Biochemist: This site on a Bacillus SAM-dependent methyltransferase mixes acidic and basic side chains with exposed backbone and an aromatic patch. How does a 67-residue minibinder satisfy them all?

The target is: MYTYYSNRASEYEAVYNRNDPVRQAEQKMLEQKLKDICIGRKVLEVACGTGYWTKYVTDVAAHITAIDYSDEVLAIAKEKELSKEKVTFQKGDAFKLEQMKDIFQGAYANFWFSHIKKEEITSFLIQFHHVLEKGAIVCFADNLYNEGIGGELIRKDGDINTYKIRTLSTGERYEIIKNYYTQEELQSILEPFALDLNFHIGECFWWVTYKVK

The starting binder is: MEFEYRGRMITLAEAKELLQEAMASGDSSARDALLAILRQILKSDPQNAEARAINKEFAGDGYYDNH

Structural biologist: All structures and binding effects here are computed predictions, not measurements. Initially, the binder's second helix meets target Asn19, Asp20 and Glu203, its third helix meets Gly148, and its tail, residues 61 to 67, reaches Arg166 and the aromatic patch.

Biochemist: What does p.Asp61Arg/p.Asp65Leu do?

Structural biologist: It gives a large predicted loss, with no reliable pose. Binder Asp61 originally touches target Ile165, while Asp65 forms salt bridges with target Lys164 and Arg166. Removing acids and adding a positive charge probably suits this basic patch poorly.

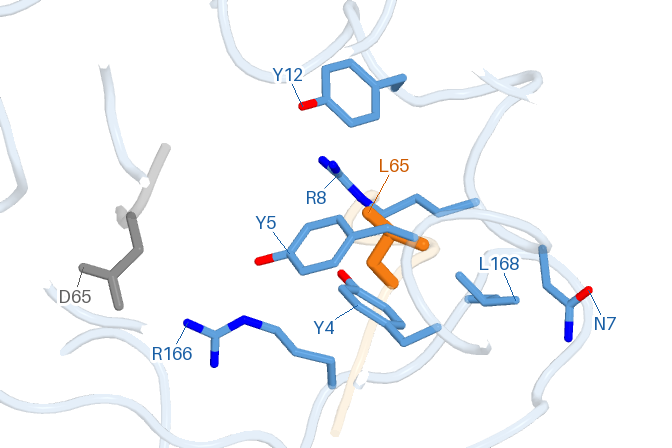
The change p.Asp65Leu is overlaid on the earlier pose, old side chain gray and new orange, with target residues including Arg8 and Arg166 in blue. These views use one predicted model apiece and draw its polar contacts as dashes; some don't hold up in repeat predictions, and the text doesn't count them.

Biochemist: And p.Lys43Tyr/p.Asn55His?

Structural biologist: A predicted gain makes this the current lead. Binder Tyr43 rests against target Glu203, as lysine did. In the third helix, His55 trades asparagine's hydrogen bond to the target Gly148 backbone for packing against Ile149. The rings may offer broader packing surfaces, though neither change is isolated.

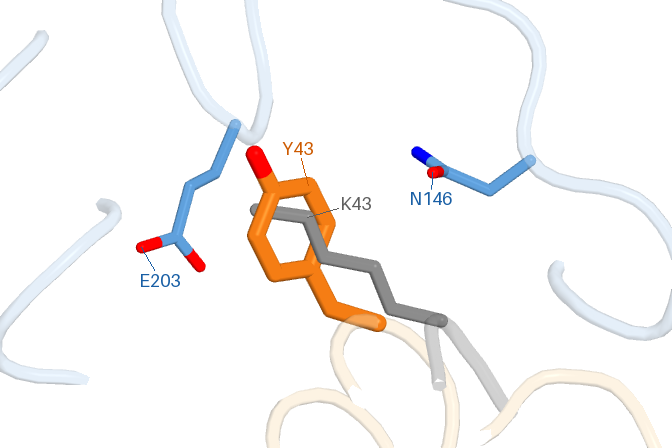
Here p.Lys43Tyr appears with target Asn146 and Glu203.

Biochemist: How does p.Asp32Leu/p.Asn66Gln compare with that lead?

Structural biologist: The predicted loss is large, and placement becomes uncertain. Binder Asp32 normally touches target Asn19, while Asn66 nestles against target Val15, Tyr16 and Phe111 and hydrogen-bonds to Arg23 and Gln27. A longer amide may not fit, and leucine may dislike its polar surroundings.

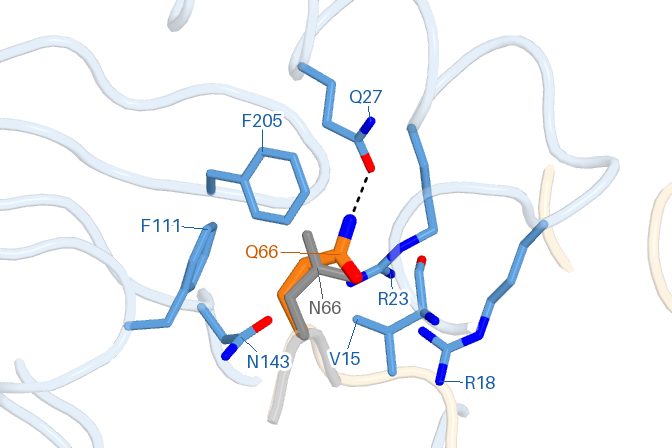
Target Arg23, Gln27 and Phe111 accompany p.Asn66Gln.

Biochemist: What about p.Arg39Lys/p.Tyr63Glu?

Structural biologist: That is a large predicted loss, without a dependable pose. In the lead, binder Arg39 bridges target Asp20 and Glu203, and Tyr63 lies against target Arg18. Lysine keeps the charge but may not span both acids, while glutamate gives up the aromatic surface.

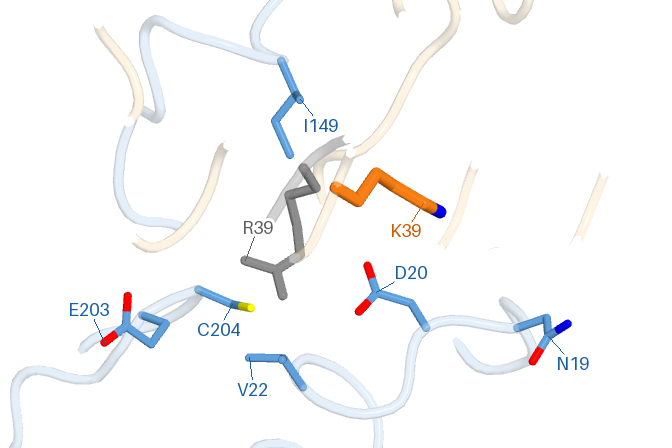
The change p.Arg39Lys is shown with target Asp20 and Glu203.

Biochemist: And p.Arg39Glu/p.Leu42Phe?

Structural biologist: A large loss is predicted, and no clear docking emerges. Glutamate would put negative charge where arginine pairs with the target's acids. Phenylalanine may also crowd target Ile149, which binder Leu42 touches.

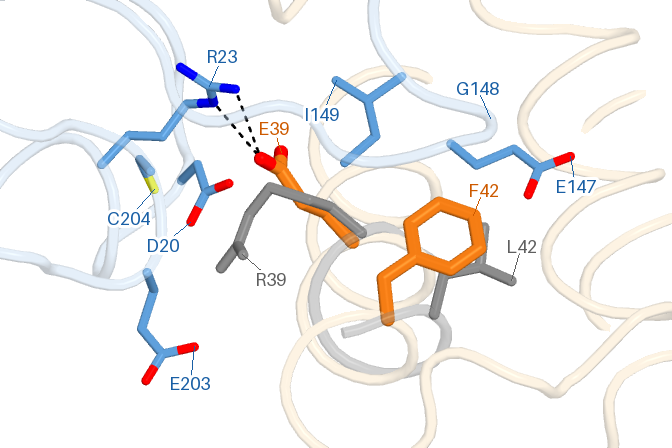
Target Asp20, Ile149 and Glu203 are drawn with p.Arg39Glu/p.Leu42Phe.

Biochemist: What happens with p.Asp65Pro/p.Asn66Glu?

Structural biologist: It brings a large predicted loss, leaving the binder's position unresolved. Proline cannot keep the salt bridges to target Lys164 and Arg166, and it restricts the tail's backbone. Glutamate would bring a charge near target Val15 and Phe111, plausibly at a desolvation cost.

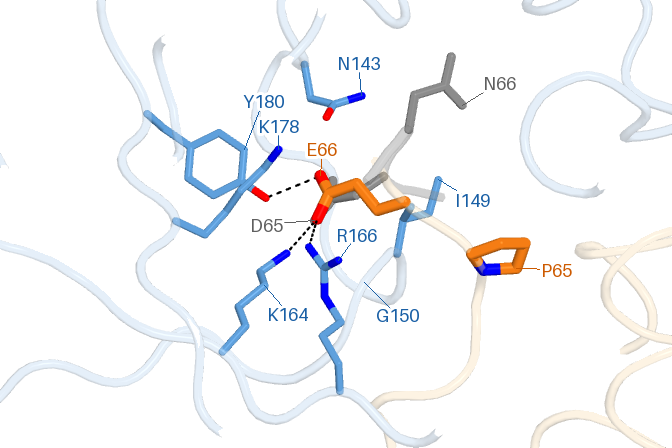
The pair p.Asp65Pro/p.Asn66Glu appears with target Asn143, Lys164 and Arg166.

Biochemist: How about p.Ser29Asp/p.His67Pro?

Structural biologist: This yields a large predicted gain and becomes the current lead. Where serine only grazes target Asn19, binder Asp29 hydrogen-bonds to it, perhaps anchoring the second helix. Terminal Pro67 gives up histidine's hydrogen bonds but sits against target Tyr12 and Tyr16, and proline rings often suit aromatic faces. Elsewhere, binder Asp32 gains contact with target Arg18, while Gly62 loses its backbone bond to target Gly150. Either change could drive the gain.

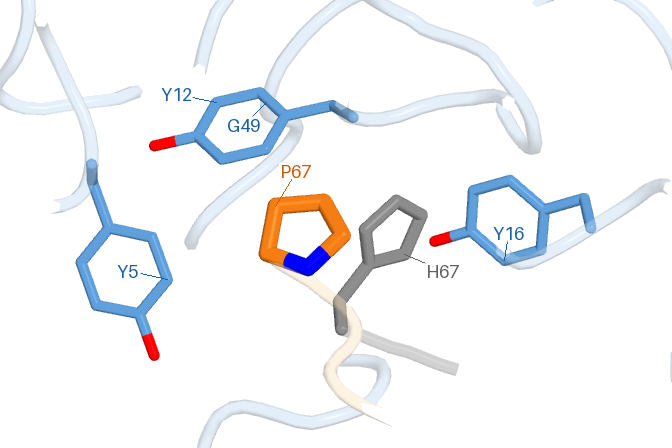
Target Tyr12 and Tyr16 accompany p.His67Pro, with the old binder overlaid on the new pose.

Biochemist: From there, what does p.Gly62His/p.Pro67Ile do?

Structural biologist: The result is a large predicted loss. Binder Gly62 skims target Arg166, and His62 merely brushes target Arg18. Ile67 reaches more of the aromatic patch than proline, but the pose shifts and binder Asp29 loses its hydrogen bonds to target Asn19. Extra local contacts apparently fail to compensate.

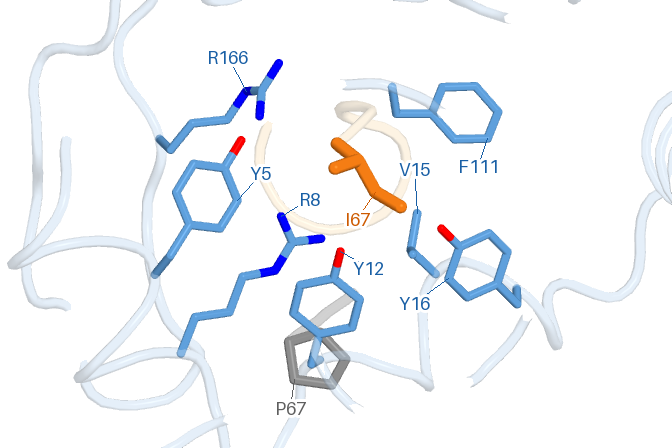
The change p.Pro67Ile appears with target Tyr5, Tyr12 and Phe111, the old binder overlaid on the new pose.

Biochemist: And p.Asp29Gln/p.Tyr64Gln?

Structural biologist: It shows a large predicted loss. Binder Gln29 lets go of target Asn19 and finds no lasting partner. Position 64 leaves target Arg23 and Ile149 for hydrogen bonds with Arg18 and Arg166 as the binder moves. The short acid and the ring may help hold the lead's alignment.

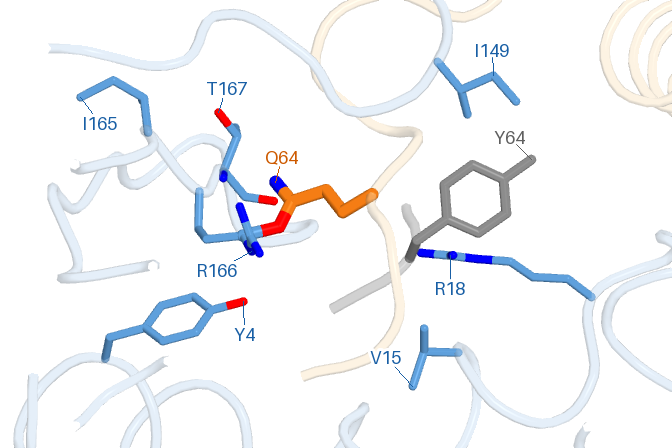
Target Arg18, Ile149 and Arg166 are shown with p.Tyr64Gln.

Biochemist: What of p.His55Leu/p.Gly62Pro?

Structural biologist: Expect a large loss, with no trustworthy pose predicted. Binder His55 ordinarily leans on target Ile149, while Gly62 hardly meets target Arg166. Glycine may permit a tail conformation that proline forbids, though replacing histidine could also matter.

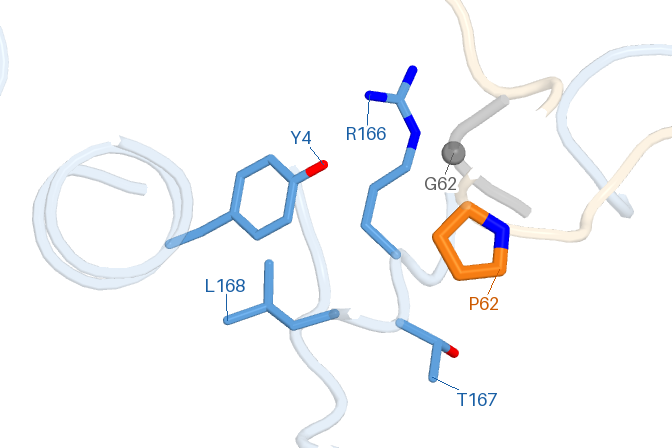
Here p.Gly62Pro is drawn with target Arg166 and Thr167.

Biochemist: How does p.Asp61Ala/p.Asp65Gln fare?

Structural biologist: It suffers a large predicted loss and cannot be placed reliably. In the lead, target Arg166 takes a backbone hydrogen bond from binder Asp61 and a salt bridge from Asp65. Neutralizing both probably weakens attraction to that region.

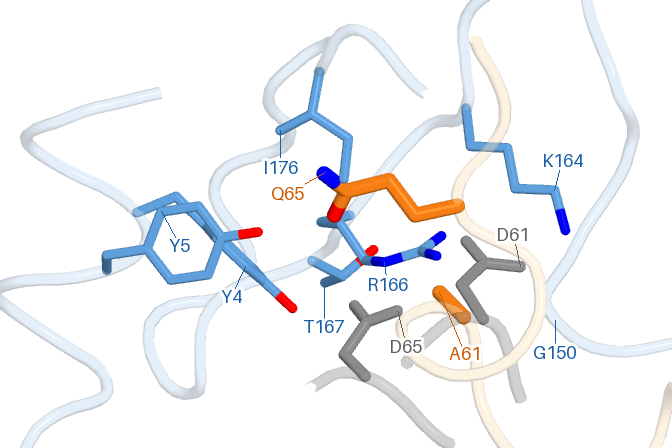
The pair p.Asp61Ala/p.Asp65Gln is overlaid on the earlier pose with target Lys164 and Arg166.

Biochemist: And p.Gly62His/p.Tyr64Asp?

Structural biologist: The prediction is a large loss. Binder His62 lacks even glycine's faint contact, and position 64 exchanges target Arg23 and Ile149 for Arg166. The binder shifts and its Asp29 hydrogen bonds disappear, suggesting that tail changes can disturb distant contacts.

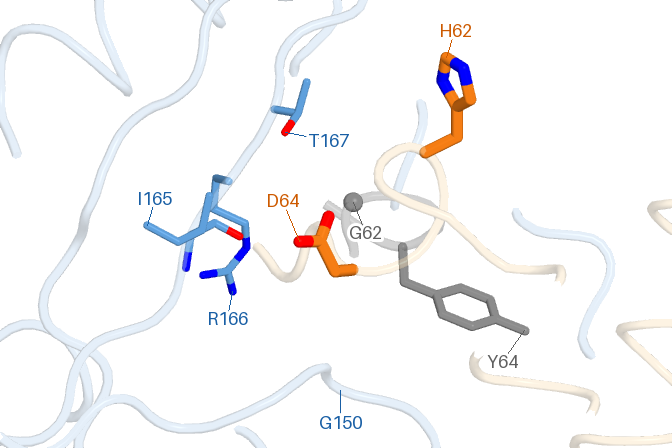
Target Ile165 and Arg166 accompany p.Gly62His/p.Tyr64Asp, with the old binder overlaid on the new pose.

Biochemist: What follows from p.Ala36Ser/p.Asp61Ala?

Structural biologist: A large predicted loss follows, with the pose undetermined. In the lead, binder Ala36 sits against target Asp20. Asp61 bonds to target Arg166 through backbone, which alanine could also do, so the contacts do not readily explain this.

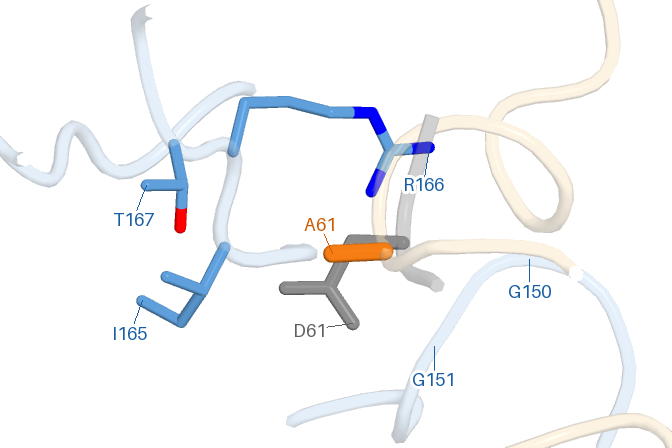
The change p.Asp61Ala is overlaid on the earlier pose with target Gly150 and Arg166.

Biochemist: What about p.Gln40Arg/p.Gln47Gly?

Structural biologist: A gain is predicted, making this the current lead. On the second helix, Gln40 scarcely reaches target Val22 and Glu203, whereas Arg40 lies against the valine and forms a salt bridge with the glutamate. Binder loop position 47 has no persistent contact before or after. Arginine looks the likelier contributor, but its effect is not isolated.

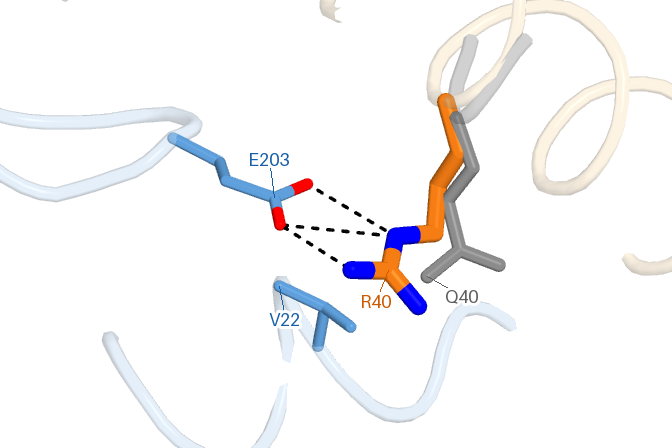
Target Val22 and Glu203 appear with p.Gln40Arg.

Biochemist: And p.Gly62Tyr/p.Pro67Val?

Structural biologist: This comes out as a large predicted loss. Binder Tyr62, like glycine, makes only glancing contact. Val67 adds backbone hydrogen bonds but leaves target Tyr12, and the shifted pose costs binder Asp61 its bond to target Arg166. The lead's tail shape may matter more than added bonds.

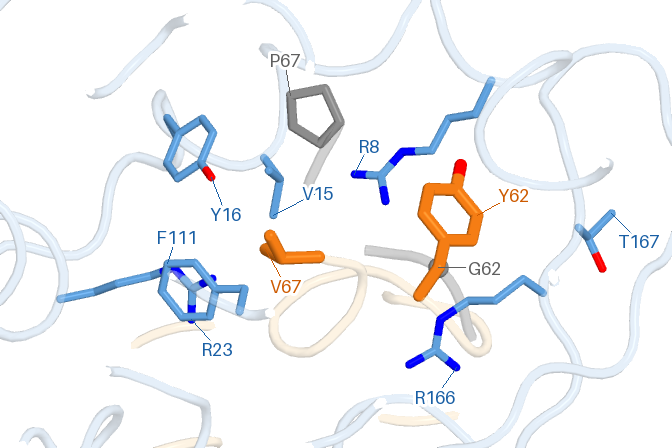
The pair p.Gly62Tyr/p.Pro67Val appears with target Tyr16, Phe111 and Arg166, the old binder overlaid on the new pose.

Biochemist: What does p.Tyr43Lys/p.Tyr63Leu give?

Structural biologist: A large predicted loss, with no convincing placement. The binder loses the rings lying against target Glu203 and Arg18. Since the starting design docks with Lys43, suspicion falls more on replacing Tyr63, though that is an inference.

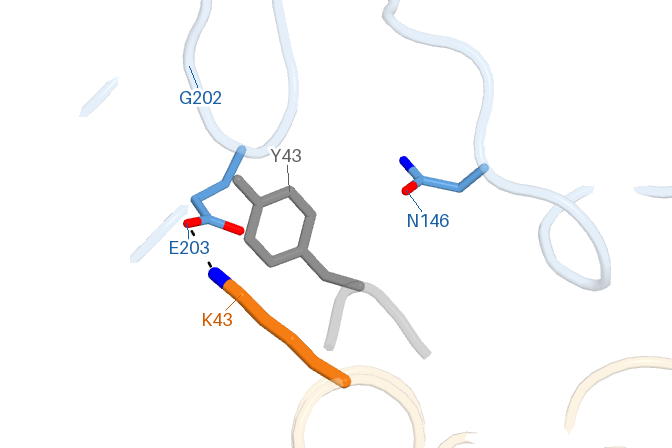
Here p.Tyr43Lys is shown with target Asn146 and Glu203.

Biochemist: Which design is best overall?

Structural biologist: The one carrying p.Ser29Asp/p.Gln40Arg/p.Lys43Tyr/p.Gln47Gly/p.Asn55His/p.His67Pro, which has a confidently modelled interface and a large predicted gain over the start.

Its sequence is: MEFEYRGRMITLAEAKELLQEAMASGDSDARDALLAILRRILYSDPGNAEARAIHKEFAGDGYYDNP

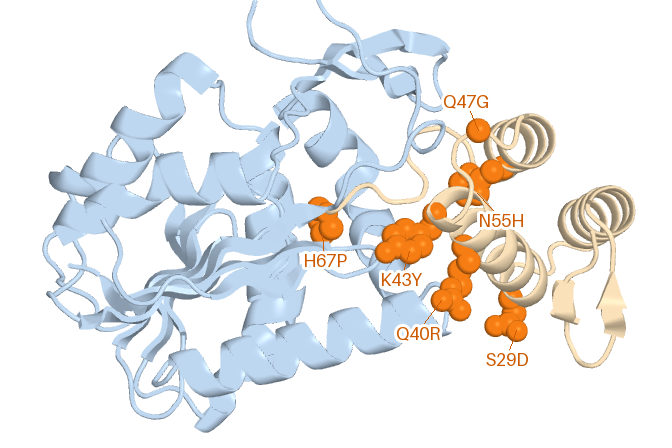
The whole complex shows the target in pale blue and the binder in pale orange, with side chains that differ from the start as orange spheres.

Biochemist: So what does this target want from a binder?

Structural biologist: The predictions favor a second helix with Asp29 hydrogen-bonding to target Asn19, and with Arg39 and Arg40 facing the target's acidic Asp20 and Glu203 region. Binder Tyr43 also covers that glutamate, while binder Leu42, His55 and Tyr64 supply packing around target Ile149.

In the binder's tail, they favor acidic Asp61 and Asp65 near target Arg166, flexible Gly62, aromatic Tyr63 against target Arg18, the short amide of Asn66 by target Asn143, and Pro67 against target Tyr12 and Tyr16. Because the changes come in pairs, these individual preferences remain tentative. The predictions disfavor neutralizing the tail's acids, replacing its glycine or tyrosines, giving up binder Arg39, and adding terminal contacts at the expense of the overall pose.